# Mutating a minibinder against an OsmC family peroxiredoxin

An arginine stood out from a helix of the target, a bacterial OsmC family peroxiredoxin, offering both a charged tip and a long aliphatic stem. A tyrosine and several more basic residues lay nearby, next to a mostly apolar patch of methionine, isoleucine and proline.

Target sequence: MAHARASIETTNYKTAIATGHQGHHKLTADEGPELGGKDAGPAPYDLLTSALGACTVITLRMYAERKKWPVTAVHADVHFSRDGDKQRIDRVLTIEGQVDDEQKKRMVDIAERTPVTLTLKGGLEIRTTLA

Starting minibinder, 87 residues: GPIKNANGETEEELERRLMRRIKALVNRFVRLDREYAAAKRKGKASKAELERMENAQDSVWFQIVAIARFRGVNYKAMVEEAEAAQQ

Backbone model:
Amino acid sequence: MAHARASIETTNYKTAIATGHQGHHKLTADEGPELGGKDAGPAPYDLLTSALGACTVITLRMYAERKKWPVTAVHADVHFSRDGDKQRIDRVLTIEGQVDDEQKKRMVDIAERTPVTLTLKGGLEIRTTLA
Amino acid sequence: GPIKNANGETEEELERRLMRRIKALVNRFVRLDREYAAAKRKGKASKAELERMENAQDSVWFQIVAIARFRGVNYKAMVEEAEAAQQ
């Protein structure tokens, strides 16, 4: 089960995040100065694109390892944008190594099937309660 | 009372269902991998047939990885066990 606890107090908008098993990974989120924050860490949509980017490169690395393809690096540049009411993510992959075009095309196809990609495309039920 | 997910399952019930599911997927993956390797070795399958077999195996692999990363399961160890059992 994936888990994160986010906590914000009165310092706008420094947000402490504990994530992973029993919250053992720590990071800080914020907003930029245009919203009154201090840019002390990624904004919420930066975290969203980072999650997709991480899932993408990790899955592609796992796939290349399974196939024994000599991939030496995978990069994903992930951009979220909004055009009116339409929201979009554009993902650009860079694959380094001694791999041919057919192997790269296979990796692009695999990227479309990563768990976080499918989760974002499918939407989610969100329920909110007060403790 | 225990927290239940969207399917009405407790955490324990979900864990059991996902473990049964990933075990079944791993066994299927190992079988498909052996069939693919055999088809390549025999040299009689067309390029289209081999691609179809690879796509089927990749689809199963993807389902395994999705569950394993979500639950923190060592799927590589499960594959090794299934390979040994299916010798």
């Amino acid at each position: 089960m994936a888990h994160a606890r986010a906590s914000i107090e009165t310092t706008n908008y420094k947000t402490a995040i504990a994530t992973g098993h029993q919250g053992h990974h720590k990071l800080t989120a914020d907003e930029g100065p245009e919203l009154g924050g201090k840019d002390a860490g990624p904004a919420p949509y930066d975290l969203l694109t980072s999650a997709l980017g991480a899932c993408t490169v990790i899955t592609l690395r796992m796939y290349a390892e399974r196939k024994k393809w000599p991939v030496t690096a995978v990069h994903a540049d992930v951009h979220f944008s909004r055009d009116g009411d339409k929201q979009r993510i554009d993902r650009v992959l860079t694959i380094e190594g001694q791999v041919d075009d057919e192997q790269k095309k296979r990796m692009v196809d695999i990227a479309e099937r990563t768990p976080v990609t499918l989760t974002l495309k499918g939407g989610l039920e969100i329920r909110t309660t007060l403790a | 009372g225990p927290i239940k997910n969207a399917n009405g399952e407790t955490e324990e019930e979900l864990e059991r269902r996902l473990m049964r599911r990933i075990k079944a997927l791993v066994n299927r993956f190992v079988r498909l991998d052996r069939e693919y390797a055999a088809a390549k070795r025999k040299g009689k399958a067309s390029k289209a047939e081999l691609e179809r077999m690879e796509n089927a195996q990749d689809s199963v692999w993807f389902q395994i990885v999705a569950i394993a990363r979500f639950r923190g399961v060592n799927y590589k160890a499960m594959v090794e066990e299934a390979e040994a059992a299916q010798q």

All structures and changes in binding described here were computed, and none was measured at the bench.

That arginine was Arg66. In the starting model, the binder's second helix made most of the contacts, running from the target's basic cluster of Arg66, Lys67 and Arg106 across Tyr63 and Met62 to Pro115 and Met1. Each variant was made from the baseline, the best design up to that point, and compared with it. All mutations were in the binder.

## Glutamine 57 to glycine

Changing glutamine 57 to glycine was expected to make little difference. This second-helix glutamine only grazed the target's Arg66, so there was probably little to lose. Glycine made no lasting contact, while farther along the helix Phe70 picked up the target's Ala2.

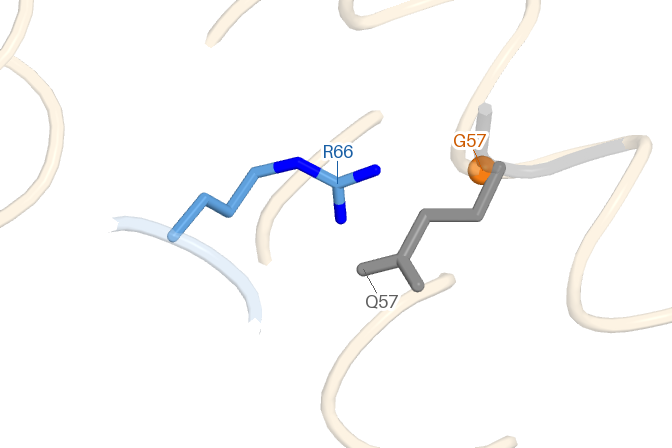
Glutamine 57 to glycine, with the old side chain in gray, the new residue in orange and the target's Arg66 in blue. Each close-up shows one of several predicted models, with close polar atoms joined by dashes; only those that persist from model to model count as bonds in the text.

## Glutamate 51 to leucine

Mutating glutamate 51 to leucine left predicted binding about level. The glutamate, earlier in the same helix, had no stable partner on the target, and leucine merely brushed the target's Arg106.

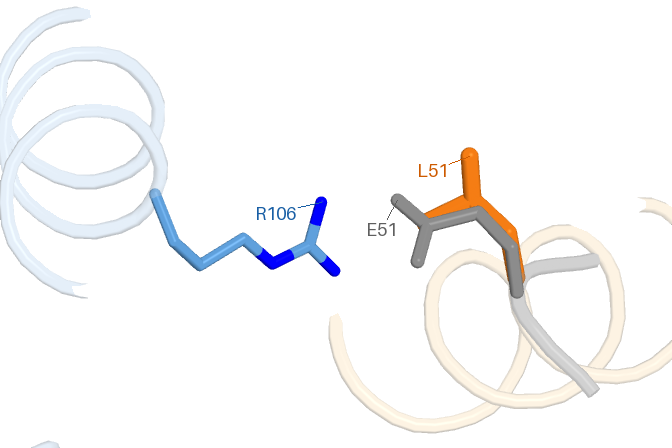
Glutamate 51 to leucine, beside the target's Arg106.

## Glutamate 51 to lysine

The charge reversal of glutamate 51 to lysine was expected neither to help nor to hurt. Neither side chain engaged the target consistently.

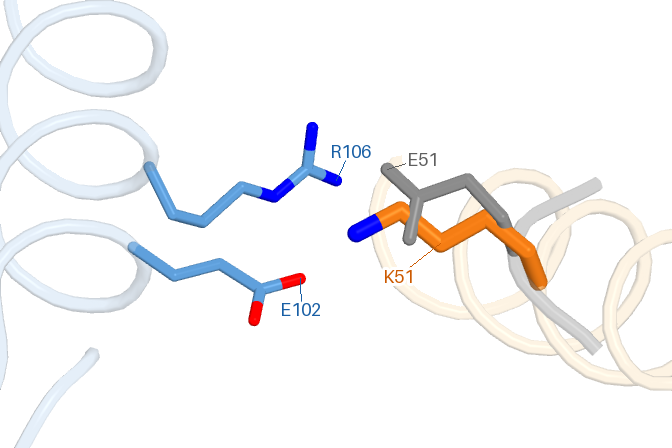
Glutamate 51 to lysine, with the target's Glu102 and Arg106.

## Glutamate 51 to aspartate

Shortening glutamate 51 to aspartate was also neutral in the prediction. Aspartate found no regular partner either, and tolerance of acidic, basic and apolar residues suggested a peripheral position. The starting design remained the baseline.

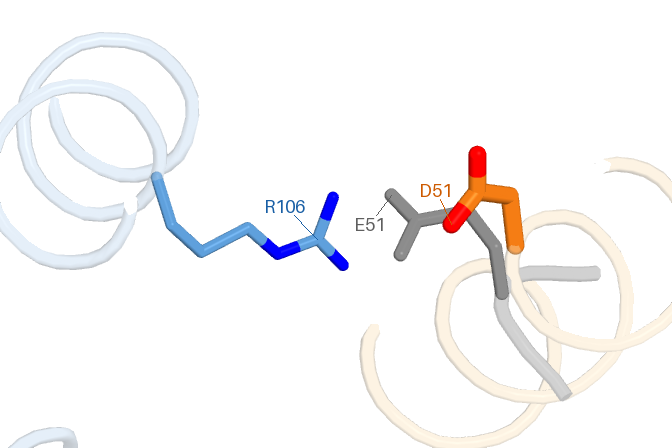
Glutamate 51 to aspartate, with the target's Arg106.

## Tryptophan 61 to aspartate

Mutating tryptophan 61 to aspartate was expected to hurt. From the middle of the second helix, the indole had rested against the target's Thr59, Met62, Tyr63 and Arg66. The variant could not be placed reliably, presumably because a small carboxylate was a poor cover for that broad surface.

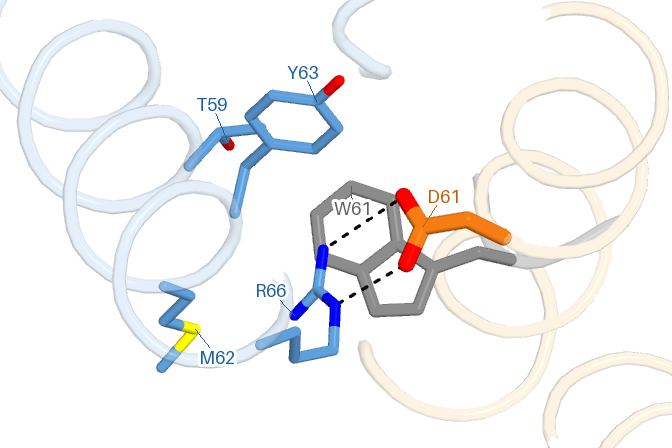
Tryptophan 61 to aspartate, with the target's Thr59, Met62, Tyr63 and Arg66.

## Aspartate 58 to histidine

The variant taking aspartate 58 to histidine was expected to hurt binding badly. One turn from Trp61, the aspartate had hydrogen-bonded to the target's Tyr63 and formed salt bridges with Arg66 and Arg106. No dependable complex emerged with histidine, whose larger, mostly neutral ring was probably unable to satisfy those arginines.

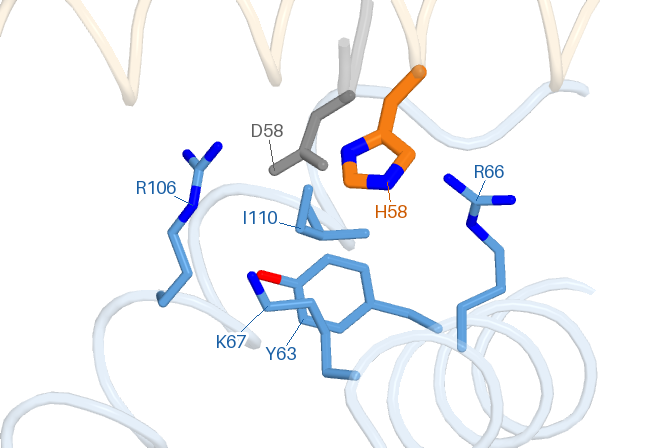
Aspartate 58 to histidine, among the target's Tyr63, Arg66 and Arg106.

## Phenylalanine 62 to leucine

Changing phenylalanine 62 to leucine was expected to help greatly, and this variant became the baseline. The ring had contacted the target's Thr59, Ile110, Arg113 and Thr114. Leucine kept only Ile110 and Arg113, but the binder's Asp58 now reached Ile110 too. The smaller hydrophobe may have let the helix seat more comfortably, despite touching less itself.

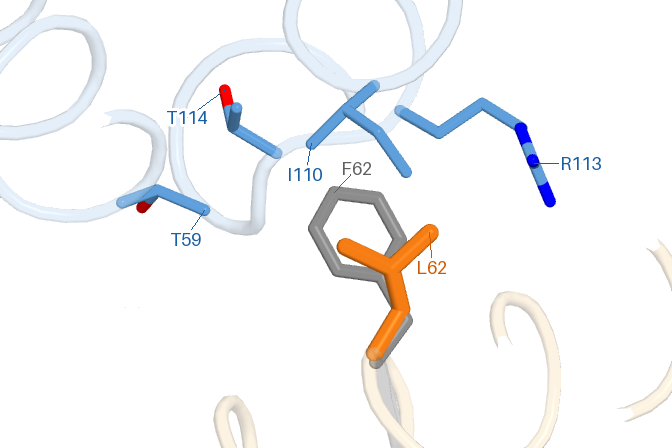
Phenylalanine 62 to leucine, with the target's Thr59, Ile110, Arg113 and Thr114.

## Tryptophan 61 to valine

Taking tryptophan 61 to valine was expected to hurt severely. The model gave no trustworthy arrangement of the partners. Valine was hydrophobic, but likely too short to span the target surface from Thr59 to Arg66, and beta-branched residues also tend to suit helices poorly.

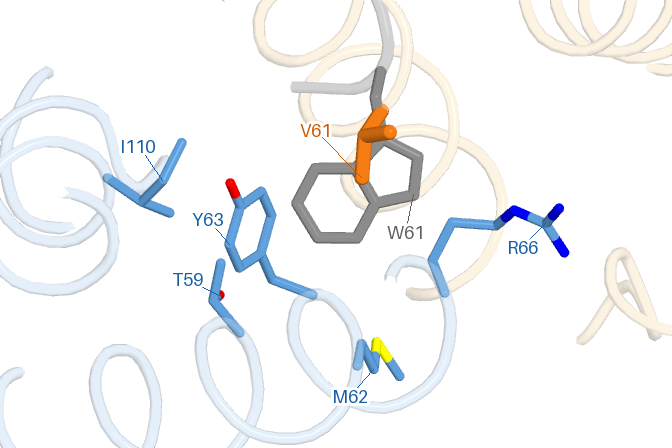
Tryptophan 61 to valine, with the target's Thr59, Met62, Tyr63 and Arg66.

## Phenylalanine 29 to arginine

In the first helix, phenylalanine 29 to arginine was expected to hurt. A ring that had leaned on the target's Arg66 gave way to a positive charge beside it. The binder's Asp33 gained a salt bridge to Arg66, but its Glu54 and Lys76 lost theirs to the target's Lys67 and Glu65, respectively. Repulsion plausibly unsettled this edge of the interface.

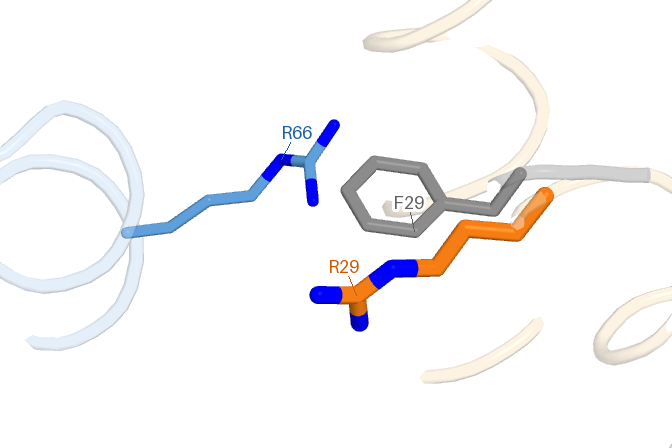
Phenylalanine 29 to arginine, beside the target's Arg66.

## Glutamate 54 to asparagine, aspartate 58 to leucine and serine 59 to phenylalanine

Together, glutamate 54 to asparagine, aspartate 58 to leucine and serine 59 to phenylalanine were expected to hurt a great deal. In the baseline, the two acids had paired with the target's basic cluster, while Ser59 skimmed the target's Arg113. The variant's placement was uncertain. Lost negative charge was a reasonable explanation, although no single mutation could be blamed from this variant.

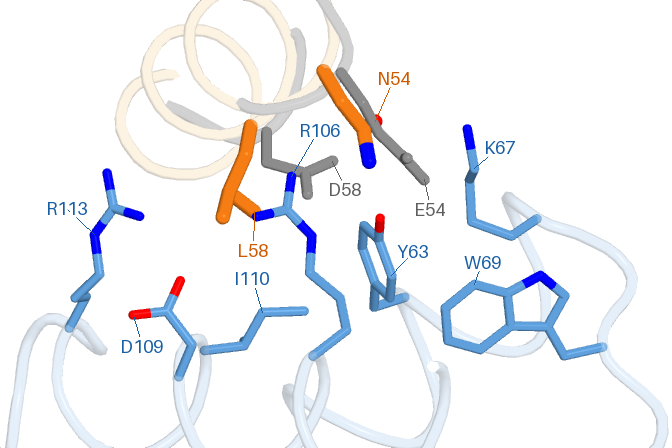
Aspartate 58 to leucine and glutamate 54 to asparagine, with target residues including Tyr63, Lys67, Arg106 and Ile110.

## Aspartate 58 to leucine

On its own, aspartate 58 to leucine was expected to hurt heavily. Leucine lay against the target's Tyr63, Ile110 and Arg113 but could not make the aspartate's hydrogen bond or salt bridges. The binder's Glu54 also lost its bridge to Arg106, and its Leu62 came away from Ile110. Taken with the histidine variant, this argued that the site called for a carboxylate.

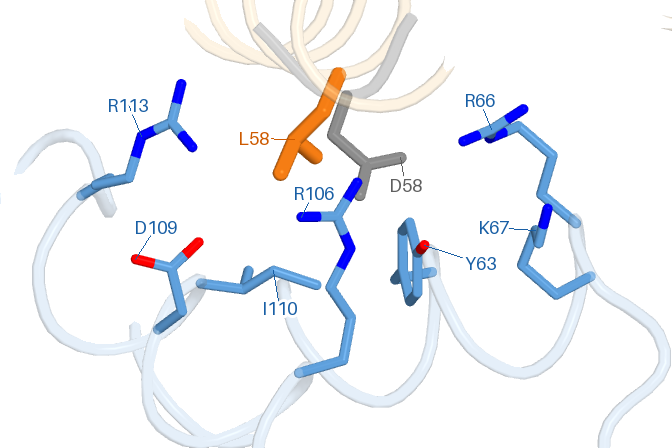
Aspartate 58 to leucine, among the target's Tyr63, Arg66, Arg106, Ile110 and Arg113.

## Tryptophan 61 to phenylalanine, arginine 69 to phenylalanine and arginine 71 to leucine

Combining tryptophan 61 to phenylalanine, arginine 69 to phenylalanine and arginine 71 to leucine had no clear predicted effect, so the baseline stood. Phe61 kept the target's Met62, Tyr63 and Arg66 but lost Thr59. Phe69 traded a hydrogen bond to Thr59 for contact with Pro115, and Leu71 gave up a faint touch on the target's Met1. Elsewhere, the binder's Glu51 paired with Arg106 but approached the target's like-charged Glu102. Gains and losses may have cancelled.

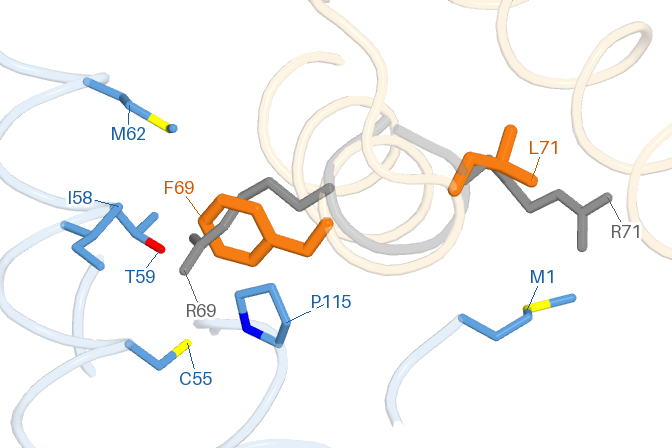
Arginine 69 to phenylalanine and arginine 71 to leucine, with the target's Met1, Ile58, Thr59, Met62 and Pro115.

## Glutamine 57 to arginine

Mutating glutamine 57 to arginine was expected to hurt sharply. Where the neutral amide had hardly engaged the target, a positive charge now sat near Arg66 and Lys67. The binder's Glu54 lost its bridge to Arg106, and its Asp58 lost contact with Ile110. Since glycine had been tolerated here, repulsion seemed a likelier cause than removal of the glutamine.

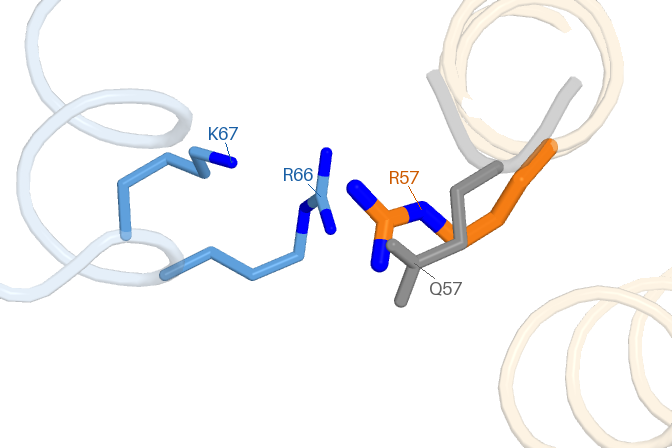
Glutamine 57 to arginine, beside the target's Arg66 and Lys67.

## Arginine 69 to phenylalanine

Alone, arginine 69 to phenylalanine was expected to help, and it was carried forward. Late in the second helix, the arginine had lain across the target's Ile58 and Met62 and hydrogen-bonded to Thr59. The ring gave up that bond, kept the packing and added the target's Cys55 and Pro115, apparently a better match for this apolar patch. One or both of its companions in the earlier triple mutation had probably masked the benefit.

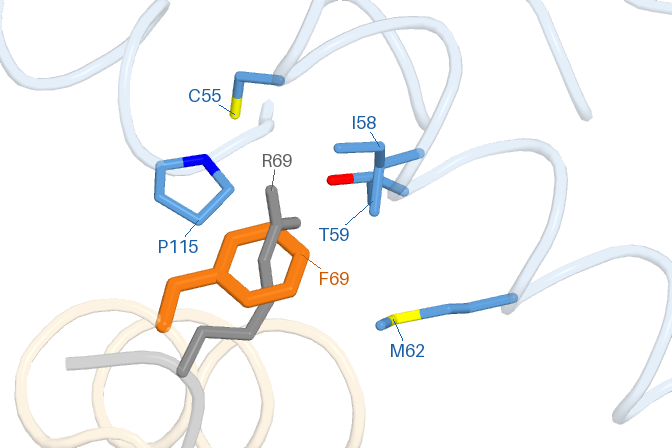
Arginine 69 to phenylalanine, with the target's Cys55, Ile58, Thr59, Met62 and Pro115.

## Tryptophan 61 to leucine

The mutation of tryptophan 61 to leucine was expected to hurt. Leucine held the target's Tyr63 and Arg66 but no longer reached Thr59 or Met62, and Arg66 switched from the binder's Asp58 to its Asp33 and Glu83. As with aspartate and valine, the side chain seemed to lack the breadth of an aromatic ring.

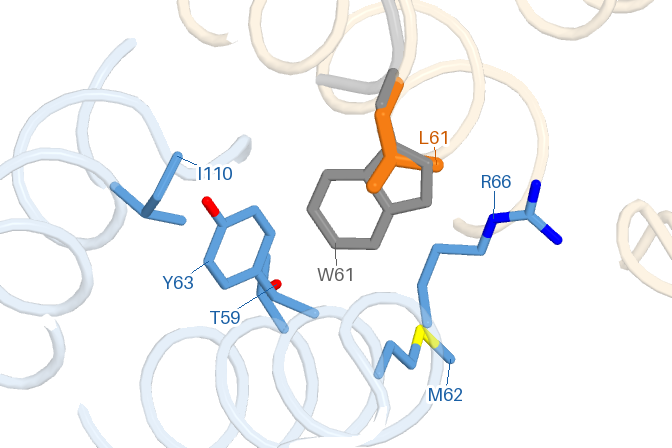
Tryptophan 61 to leucine, with the target's Thr59, Met62, Tyr63 and Arg66.

## Phenylalanine 29 to leucine

Changing phenylalanine 29 to leucine was expected to help, giving a new baseline. Like the ring, leucine rested on the target's Arg66, whose salt bridge moved from the binder's Asp58 to its Asp33. That new bridge had also appeared in unfavorable variants, so the contacts did not clearly explain the gain.

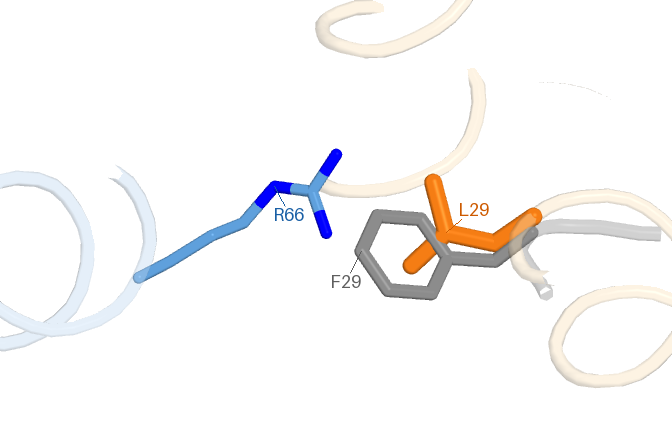
Phenylalanine 29 to leucine, beside the target's Arg66.

## Phenylalanine 70 to leucine, arginine 71 to leucine and tyrosine 75 to asparagine

As a set, phenylalanine 70 to leucine, arginine 71 to leucine and tyrosine 75 to asparagine were expected to help, and all were kept. Leu70 preserved a backbone hydrogen bond to the target's Met1 and now also nestled against that residue, as did the binder's Leu14. Leu71 and third-helix Asn75, like their predecessors, only glanced off the target's Met1 and Met62, respectively, while the binder's Val65 lost contact with Pro115. Better enclosure of Met1 was a plausible reason, but credit could not be divided among the mutations.

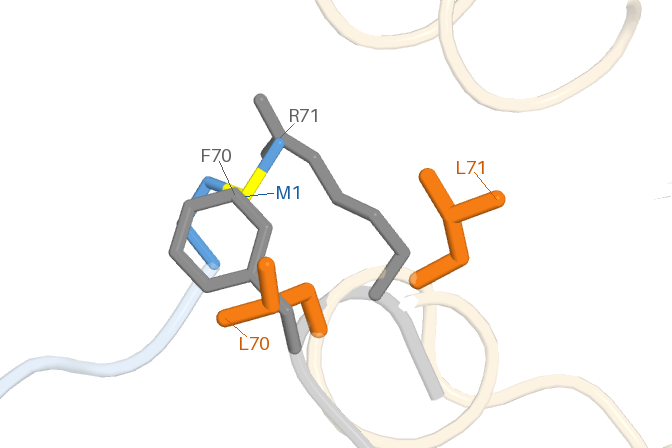
Phenylalanine 70 to leucine and arginine 71 to leucine, near the target's Met1.

## The resulting design and what the predictions favored

The best design overall carried leucines at 29, 62, 70 and 71, together with Phe69 and Asn75, and was predicted to bind far better than the start.

Final sequence: GPIKNANGETEEELERRLMRRIKALVNRLVRLDREYAAAKRKGKASKAELERMENAQDSVWLQIVAIAFLLGVNNKAMVEEAEAAQQ

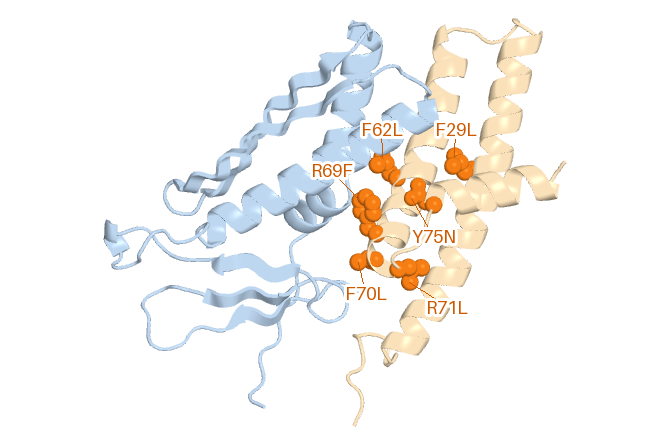
The whole final complex, with the target in pale blue, the binder in pale orange and side chains that differ from the start as orange spheres.

The predictions favored an interface built on the binder's Asp58 and Trp61: a carboxylate facing the target's Tyr63 and Arg106, and a broad aromatic covering its Thr59, Met62, Tyr63 and Arg66. The binder's Glu54 and Asp33 supplied further acids to the basic cluster. Hydrophobes did best when sized to their sites, with leucine at 62 against the target's Ile110, leucine at 29 against Arg66, and phenylalanine at 69 on the patch of Ile58, Met62 and Pro115. Apolar packing around the target's Met1 may have added to this, whereas binder position 51 was indifferent to the residues tried. The predictions disfavored arginine at binder positions 29 and 57, loss of the acid at 58, and small or aliphatic side chains at 61.